# Reading a nanobody interface with RNA 2',3'-cyclic phosphodiesterase

The starting design is a nanobody that rests against a Pseudomonadota RNA 2',3'-cyclic phosphodiesterase using its three binding loops (CDR1, CDR2 and CDR3) and part of its framework. All structures and changes in binding described here are predictions, and none has been measured.

Target sequence: MSSTAEAAEAGGGRRERLFFALWPEPAVQEALTRLGRRLVRKGGRRLPPEAVHLTLVFLGWVDPATRACLERGAGEVSVPPFELVIDRAGAFPRARVVWVGPGVTPQPLARLEAALREAAARCGLETDTRPFVPHVTLARKAAPVPGGPLPEPVRWPVADFALVRAHLRPGGAEYEVLRRWPLRA

Starting nanobody: EVQLVESGGGVVQPGRSLRLSCAASGFTLRSYRMHWVRQAPGKGLEWIGNIFGSGYTDYNPSLKSLVTISRDDSTNTLYLQMNSLRAEDTAIYYCARNAEYLYSGDIEDLDSWGKGTLVTVSS

Computed backbone of the complex, before any changes:
């Protein structure tokens, strides 16, 4: 039976490619991209300030009803604000990614990721079962750098999290922050 | 060592169905998010869909009604079922593994690729 599907399809853009993330303010974006310039001096493709972020939960292609469910679940998250200290560099050599991240995952960050993963599951979505390793990608197509502590850590006060849409573009994804939720106890 | 080998490509007539296989070695498919990606002649890479360790699947919306991804854990083999094939589905089809700890689902998160299998849809 074909109800109003033709009108709904004519609306286009019914599904969105979404993820939850920590999205840094401009000062933190600049601090992170300065790290990228120091760590990846030649070769590779360094990410611009408006593209750096810390992914919490990738959601995939999401229809409007599921997005509404996810937003309700996000509103129920109870995690206090925290400071994220970006103090280590590393690489994923097979993926040719250079990243930075916390040497010790703050407990509130782990709780935030777990709460959002549970919210996605309640909305009928599946998420990755591998351990959460928080990181910020600084460059792609890059040779690995030695892992280890950063001489000057970046301190990122985290007061909210975001639902973000990825737009597929030649030359890489373009991101659109759709909504933010404040962290609160 | 990680290897992915696609098979099942060939010449098919429009309107027919085809199932592609991807044999994995050097790792357990169930432990990774796995993807199918294709590249039509003269075009960029197009993501088809993925399958999570749990068996949950997610697809490119433009292809969702035409494809099904499945996995046989006992043979460590990934499958792509394609139905109602059209000339525009002519492409090299790749299976690929999501890098450990990269979560964005971007094609650039894929760290191991097969050599691909060519599907030509023509009368």
């Amino acid at each position: 039976m074909s109800s109003t599907a033709e009108a709904a399809e004519a609306g286009g853009g019914r599904r969105e490619r979404l993820f939850f993330a920590l999205w840094p303010e401009p000062a933190v974006q600049e601090a992170l991209t300065r790290l990228g310039r120091r760590l990846v001096r030649k070769g590779g493709r360094r990410l611009p300030p408006e593209a750096v972020h810390l992914t919490l939960v990738f959601l995939g292609w999401v229809d409007p009803a599921t997005r509404a469910c996810l937003e309700r679940g996000a509103g129920e998250v109870s995690v206090p604000p925290f400071e994220l200290v970006i103090d280590r560099a590393g690489a994923f050599p097979r993926a040719r990614v250079v990243w930075v991240g916390p040497g010790v995952t703050p407990q509130p960050l782990a709780r935030l990721e777990a709460a959002l993963r549970e919210a996605a599951a309640r909305c009928g979505l599946e998420t990755d079962t591998r351990p959460f390793v928080p990181h910020v990608t600084l460059a792609r197509k890059a040779a690995p750098v030695p892992g280890g502590p950063l001489p000057e850590p970046v301190r990122w006060p985290v007061a909210d999290f975001a639902l973000v849409r990825a737009h597929l573009r030649p030359g890489g994804a373009e991101y659109e922050v759709l909504r933010r939720w404040p962290l609160r106890a | 060592e990680v290897q992915l080998v696609e098979s099942g490509g060939g010449v098919v007539q429009p309107g027919r169905s085809l199932r592609l296989s991807c044999a994995a070695s050097g790792f357990t498919l169930r432990s990774y998010r796995m993807h199918w990606v294709r590249q039509a002649p003269g075009k960029g890479l197009e993501w088809i869909g993925n399958i999570f360790g749990s068996g949950y699947t997610d697809y490119n919306p433009s292809l969702k009604s035409l494809v099904t991804i499945s996995r046989d854990d006992s043979t460590n083999t990934l499958y792509l079922q394609m139905n109602s094939l059209r000339a525009e589905d002519t492409a090299i089809y790749y299976c690929a593994r999501n890098a450990e700890y990269l979560y964005s689902g971007d094609i650039e998160d894929l760290d191991s690729w097969g050599k691909g299998t060519l599907v030509t849809v023509s009368s």

Numbering runs sequentially along each chain and follows no antibody scheme. Target residues are always marked as such; all others are the binder's.

CDR1 and CDR2 face an acidic loop containing target Glu126 and Asp128, while Asp58 and the framework meet target Trp61. The middle of CDR3 lies against target Phe92 and the stretch from target Arg130 to His135. Further along, Glu108 and Asp109 pair with target Arg140.

Each trial makes one edit to the parent sequence, meaning the best design so far.

## CDR1 and CDR2 beside the acidic loop

What happens when p.Arg33Gly removes a side chain from CDR1?

Result: The design is less likely to bind, by the model. Arg33 forms a salt bridge with target Asp128, whereas glycine makes no lasting contact. Losing that charge pair probably explains the drop, though some CDR3 contacts also disappear.

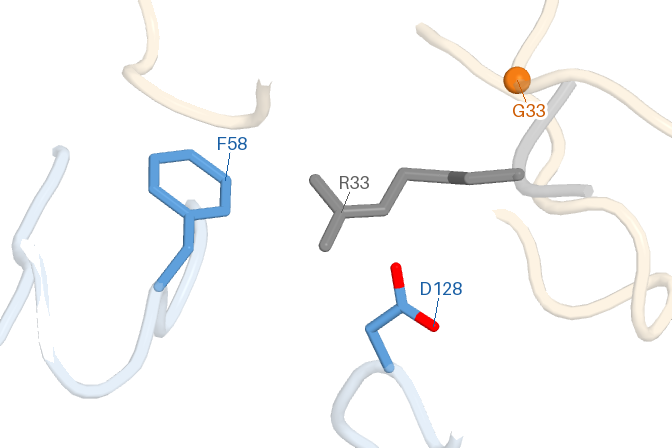
The edit p.Arg33Gly, with the old side chain in gray, the new residue in orange, and target Phe58 and Asp128 in blue. These views use one predicted model apiece and draw its polar contacts as dashes; a bond that most other predictions lack is treated as absent in the text.

How does p.Ser54Asn, a hydroxyl-to-amide swap in CDR2, fare?

Result: Predicted binding becomes less likely. Both residues hydrogen-bond to target Glu126, and asparagine also rests against it. Other contacts come and go, leaving no clear cause.

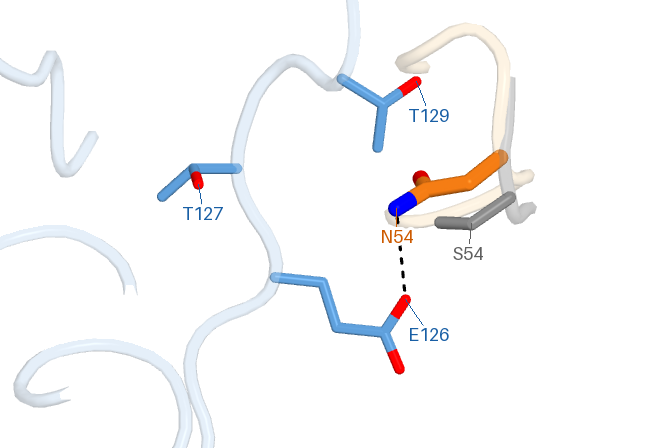
The edit p.Ser54Asn beside target Glu126, Thr127 and Thr129.

What does a large aromatic ring do in CDR1, with p.Arg33Trp?

Result: The model rates this design less likely to bind. Tryptophan lies against target Asp128 but cannot form a salt bridge. Since both glycine and tryptophan fall short, arginine's charge seems to matter more than its bulk.

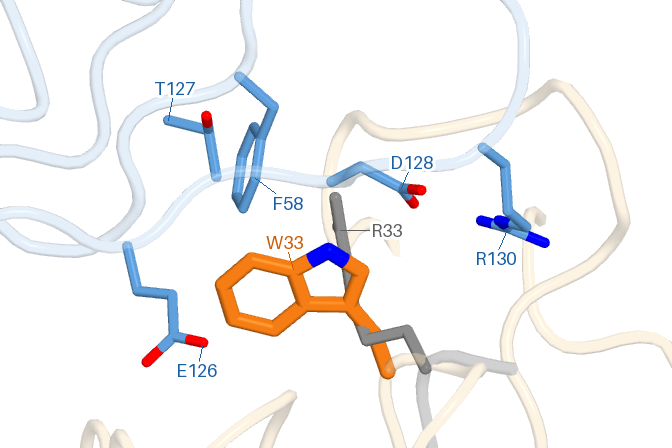
The edit p.Arg33Trp with target Phe58, Glu126, Asp128 and Arg130.

## CDR3 and the end of CDR2

What follows when p.Ala99Trp enlarges a small CDR3 residue?

Result: Binding is less likely, by the model. The backbone hydrogen bond to target Arg130 survives, and the ring reaches target Phe92 and Ala95. However, Tyr103 loses its hydrogen bond to target Val133 and its contact with target His135, suggesting that the bulk shifts the loop.

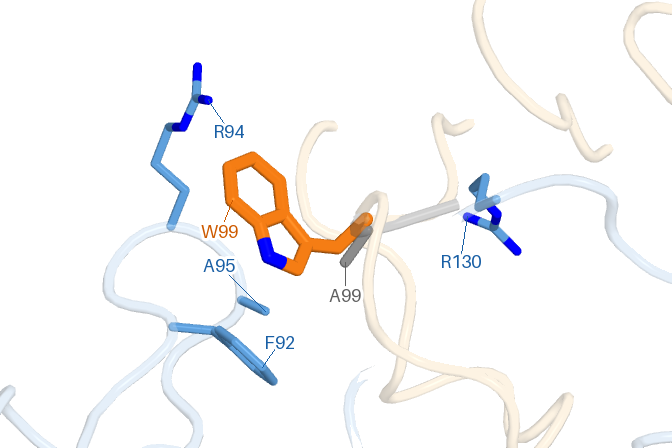
The edit p.Ala99Trp among target Phe92, Arg94, Ala95 and Arg130.

How does CDR2 respond when p.Asp58Phe trades an acid for a ring?

Result: The design is predicted to be far less likely to bind. Asp58 hydrogen-bonds to the backbone of target Trp61, which a phenylalanine side chain cannot do. The variant has no reliable modelled placement, so this explanation rests on the old contact alone.

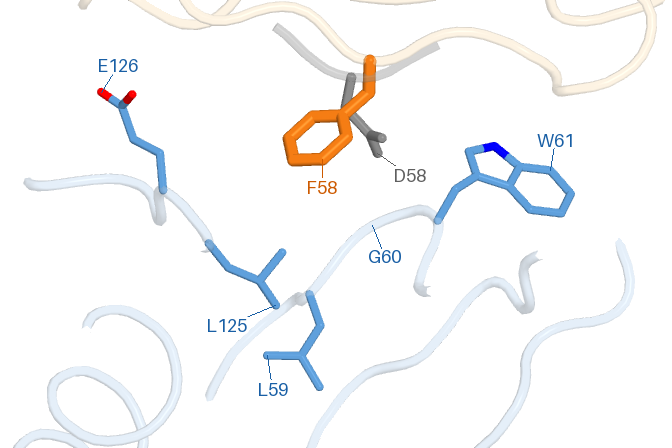
The edit p.Asp58Phe near target Leu59, Gly60 and Trp61.

What comes of p.Tyr103Arg in the middle of CDR3?

Result: By the model, the design is more likely to bind, and it becomes the parent sequence. Tyrosine hydrogen-bonds to the backbone of target Pro131 and Val133. Arginine bonds instead to the backbone of target Leu56 and Arg130, stays against target Phe132, and adds a salt bridge with target Glu113. Its long, positive side chain appears to suit a site offering backbone oxygens and an acid.

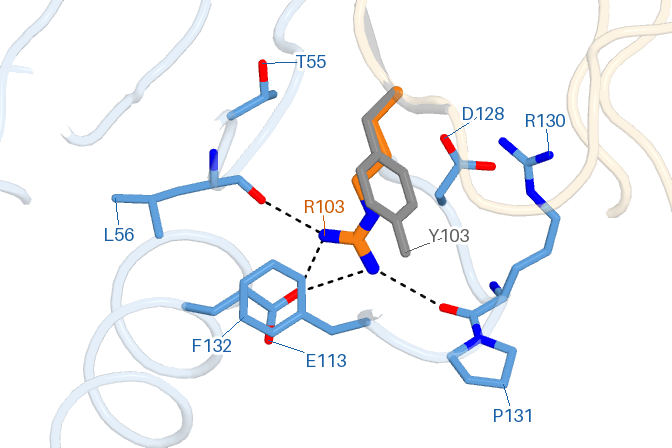
The edit p.Tyr103Arg with target Leu56, Glu113, Arg130 and Phe132.

What is the effect of p.Asp111Tyr near the end of CDR3?

Result: Modelled binding becomes far less likely. Asp111 sits against target Arg94 and Ala95 in a helix, while the tyrosine variant cannot be placed with confidence. Lost negative charge beside the arginine, added bulk, or both may be responsible.

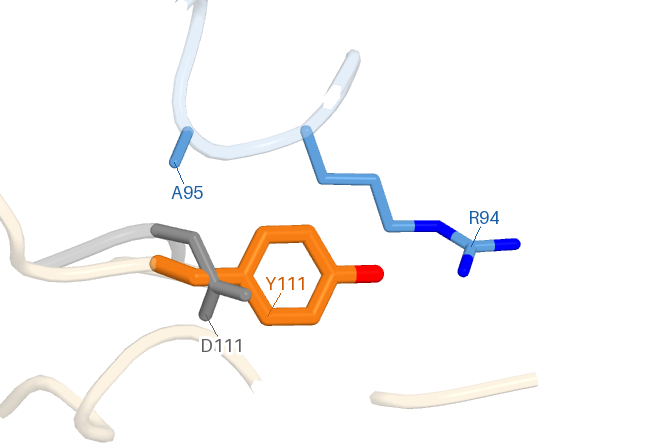
The edit p.Asp111Tyr beside target Arg94 and Ala95.

What happens when p.Asn98Gln lengthens a CDR3 amide by one carbon?

Result: The model finds the design more likely to bind, so Gln98 joins Arg103 in the parent sequence. Asn98 only grazes target Arg130, and glutamine has no persistent partner on the target. The contacts do not explain the gain.

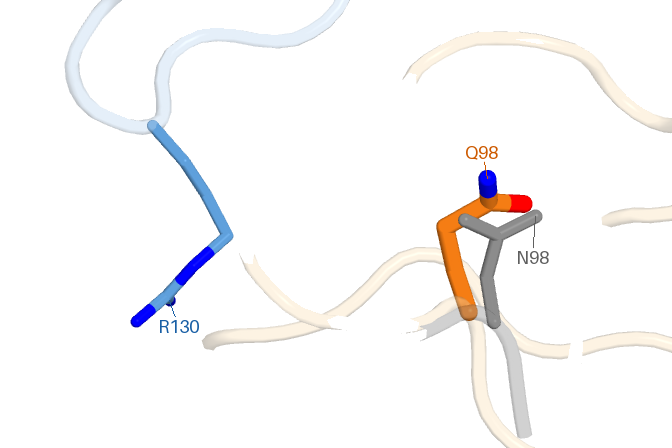
The edit p.Asn98Gln near target Arg130.

## Along target Glu126 to Arg130

How does p.Ser54Asn fare in this parent sequence?

Result: It is again less likely to bind, by the model. Either side chain hydrogen-bonds to target Glu126. The same outcome in two backgrounds suggests a preference for the smaller serine that the bond alone does not explain.

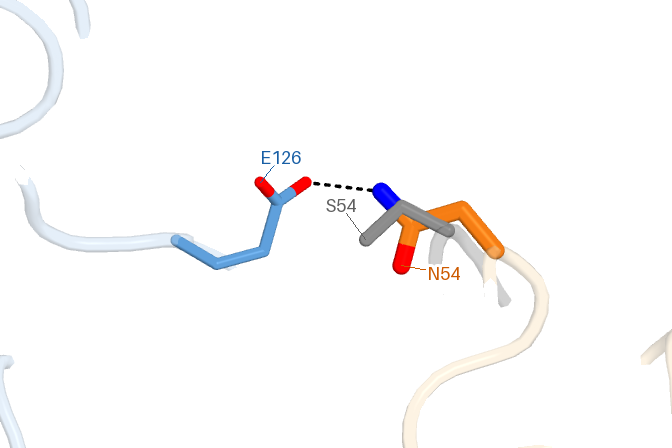
The edit p.Ser54Asn beside target Glu126.

What does an acid do in CDR1, with p.Tyr32Glu?

Result: The design is predicted to be about as likely to bind, and the edit is not kept. Tyr32 leans on target Arg130, but glutamate finds no stable partner. Arg33 loses its salt bridge to target Asp128 while Asp111 gains one to target Arg94, so the shifts may offset each other.

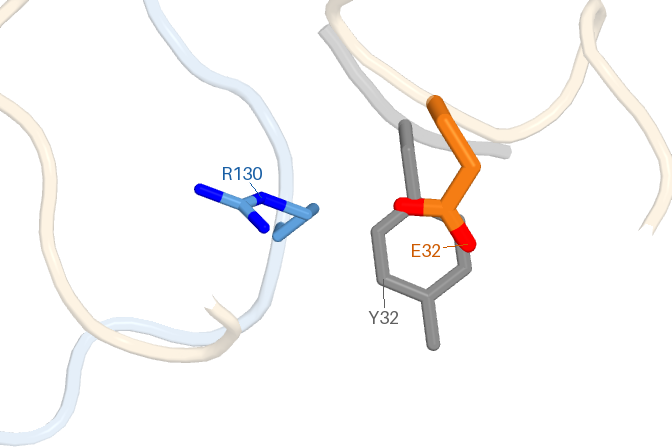
The edit p.Tyr32Glu near target Arg130.

What if p.Phe52Val shrinks a hydrophobic CDR2 residue?

Result: The modelled likelihood of binding is about the same, and Phe52 stays. Its ring covers target Glu126 and Thr127, whereas valine just brushes target Glu126. That contact may contribute little, or a new backbone hydrogen bond from Leu102 to target Arg130 may compensate.

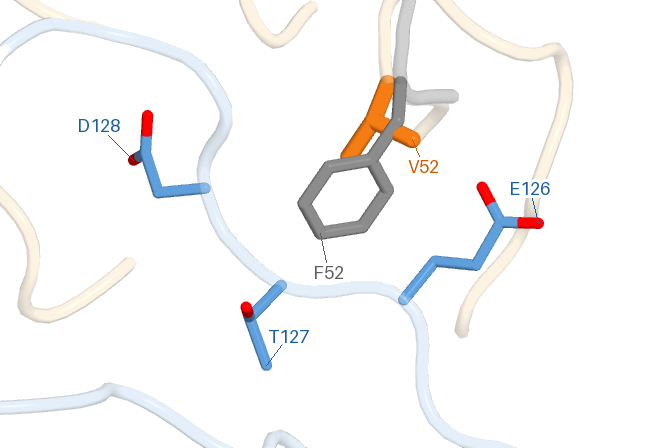
The edit p.Phe52Val with target Glu126, Thr127 and Asp128.

## The centres of CDR3 and CDR2

What happens when p.Tyr101Ser keeps a hydroxyl in CDR3 without the ring?

Result: The design is far less likely to bind, by the model. Both residues touch target Phe92 and Val133, so the partners alone do not explain it. A broad ring probably buries these hydrophobic side chains much better than a small polar group does.

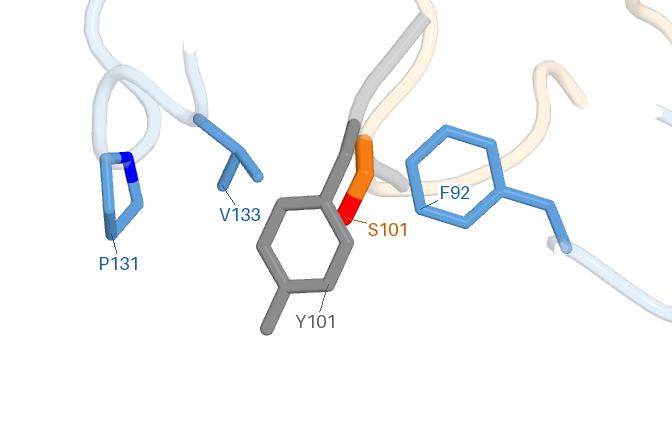
The edit p.Tyr101Ser against target Phe92, Pro131 and Val133.

With Gln98 present, what does p.Arg103Tyr do?

Result: The reversal makes predicted binding less likely. Tyrosine regains its bonds to the backbone of target Pro131 and Val133, but arginine's bonds and its salt bridge to target Glu113 are gone. This supports the idea that the site favors a positive charge.

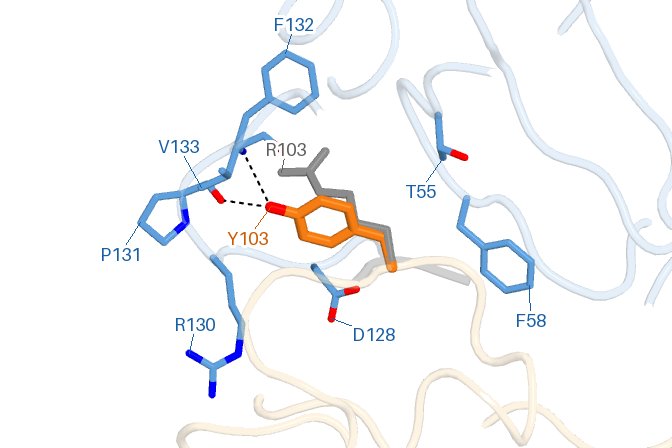
The edit p.Arg103Tyr with target Asp128, Pro131, Phe132 and Val133.

How does p.Tyr56Arg play out in CDR2?

Result: Binding is more likely, by the model, and Arg56 enters the parent sequence. Like tyrosine, arginine lies along target Leu125 and Glu126, but it also hydrogen-bonds to the backbone of target Leu59 and Glu126. Adding these bonds while preserving the packing plausibly accounts for the gain.

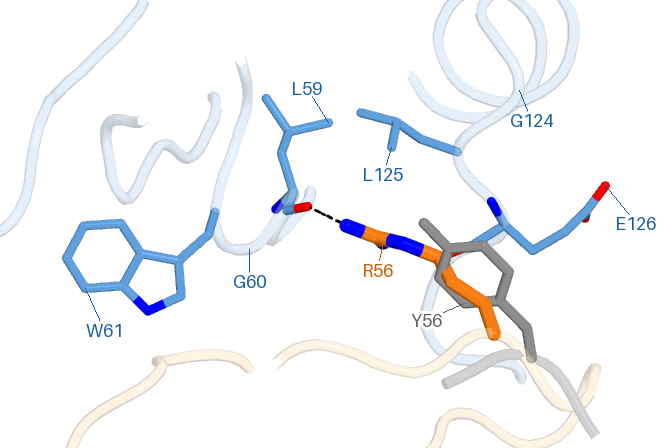
The edit p.Tyr56Arg with target Leu59, Leu125 and Glu126.

What about a longer polar side chain in CDR3, with p.Tyr101Gln?

Result: The model judges the design less likely to bind. Glutamine still meets target Phe92 and Val133 but lacks tyrosine's contact with target Pro131. Together with the serine result, this suggests that the patch prefers an aromatic surface.

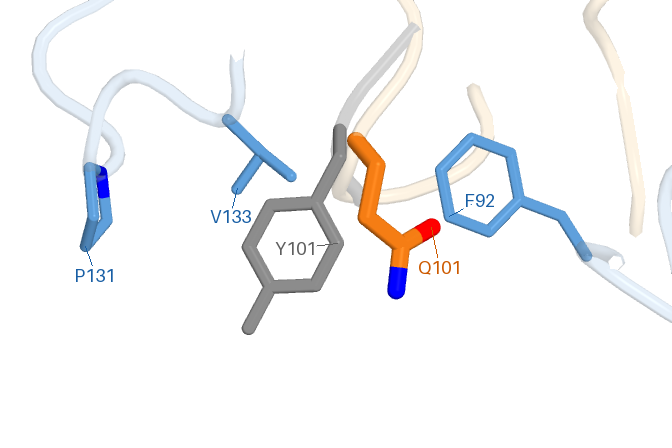
The edit p.Tyr101Gln against target Phe92, Pro131 and Val133.

## Around target Thr129, Phe58 and Trp61

What does p.Arg30His do in CDR1?

Result: Predicted binding is about as likely as before, and the parent sequence keeps Arg30. Either residue only skims target Thr129, consistent with a peripheral position. Ser31 gains a backbone hydrogen bond to that threonine without evident benefit.

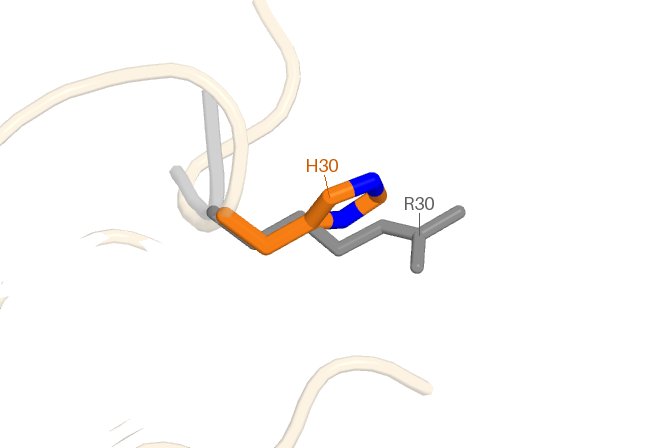
The edit p.Arg30His, with no target residue close enough to be drawn.

How does CDR3 respond to p.Ser104Pro?

Result: By the model, the design is far less likely to bind. Ser104 makes only glancing contact with target Phe58 and Arg140, and the proline variant yields no trustworthy arrangement of the complex. Proline restricts the backbone and removes its amide hydrogen, which may distort the loop beside Arg103.

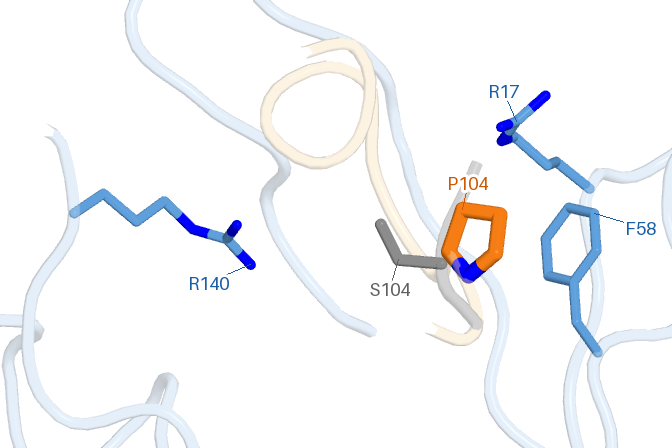
The edit p.Ser104Pro near target Arg17, Phe58 and Arg140.

What does a flexible hydrophobic side chain do in CDR2, with p.Asp58Met?

Result: Binding is predicted to be far less likely. Methionine keeps contact with target Gly60 and Trp61 and reaches target Phe58, but the hydrogen bond to the backbone of target Trp61 disappears. Neither methionine nor phenylalanine supplies aspartate's polar group, a likely reason for both large drops.

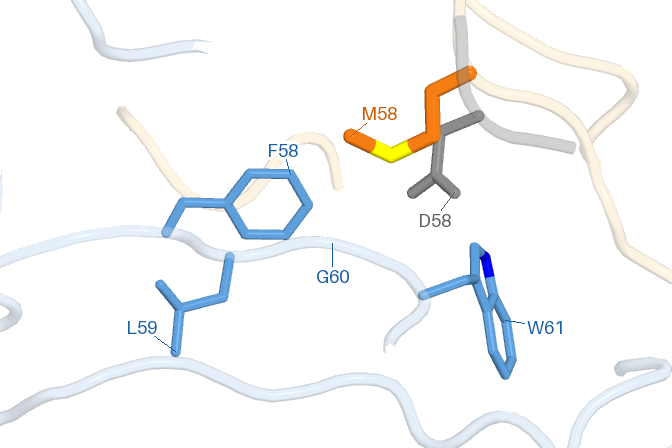
The edit p.Asp58Met with target Phe58, Leu59, Gly60 and Trp61.

## The whole interface

The best design carries p.Tyr56Arg, p.Asn98Gln and p.Tyr103Arg. By the model, it is far more likely to bind than the starting design, and its interface is predicted with confidence.

Final nanobody: EVQLVESGGGVVQPGRSLRLSCAASGFTLRSYRMHWVRQAPGKGLEWIGNIFGSGRTDYNPSLKSLVTISRDDSTNTLYLQMNSLRAEDTAIYYCARQAEYLRSGDIEDLDSWGKGTLVTVSS

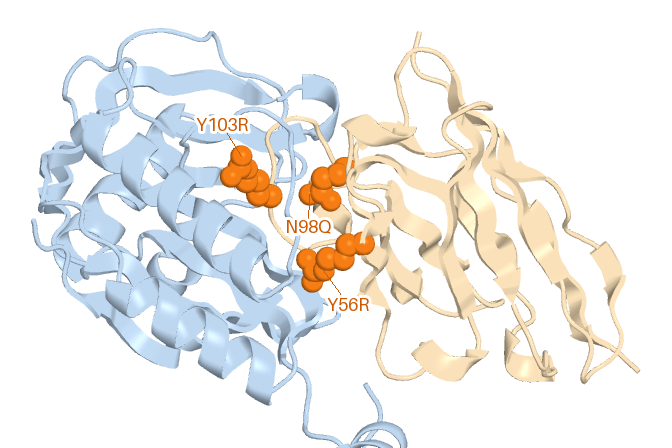
The final complex, with the target in pale blue, the binder in pale orange, and side chains that differ from the start as orange spheres.

The predictions favor arginine at binder positions 33, 56 and 103. Arg33 pairs with target Asp128, Arg56 bonds to the target backbone, and Arg103 combines backbone bonds with a salt bridge to target Glu113. They also favor an aromatic Tyr101 against target Phe92 and Val133, a hydrogen-bonding Asp58 at target Trp61, and an acidic Asp111 beside target Arg94.

Glutamine at 98 and serine at 54 are each preferred to asparagine, for unclear reasons. Glu108 and Asp109 meet a positive patch around target Arg140, though no trial tests them. Positions 30, 32 and 52 tolerate the edits tried.

The predictions argue most strongly against hydrophobic replacements at 58, serine at 101, proline at 104 and tyrosine at 111. They also disfavor tryptophan at 99, glutamine at 101, and giving up the positive charge at 33 or 103.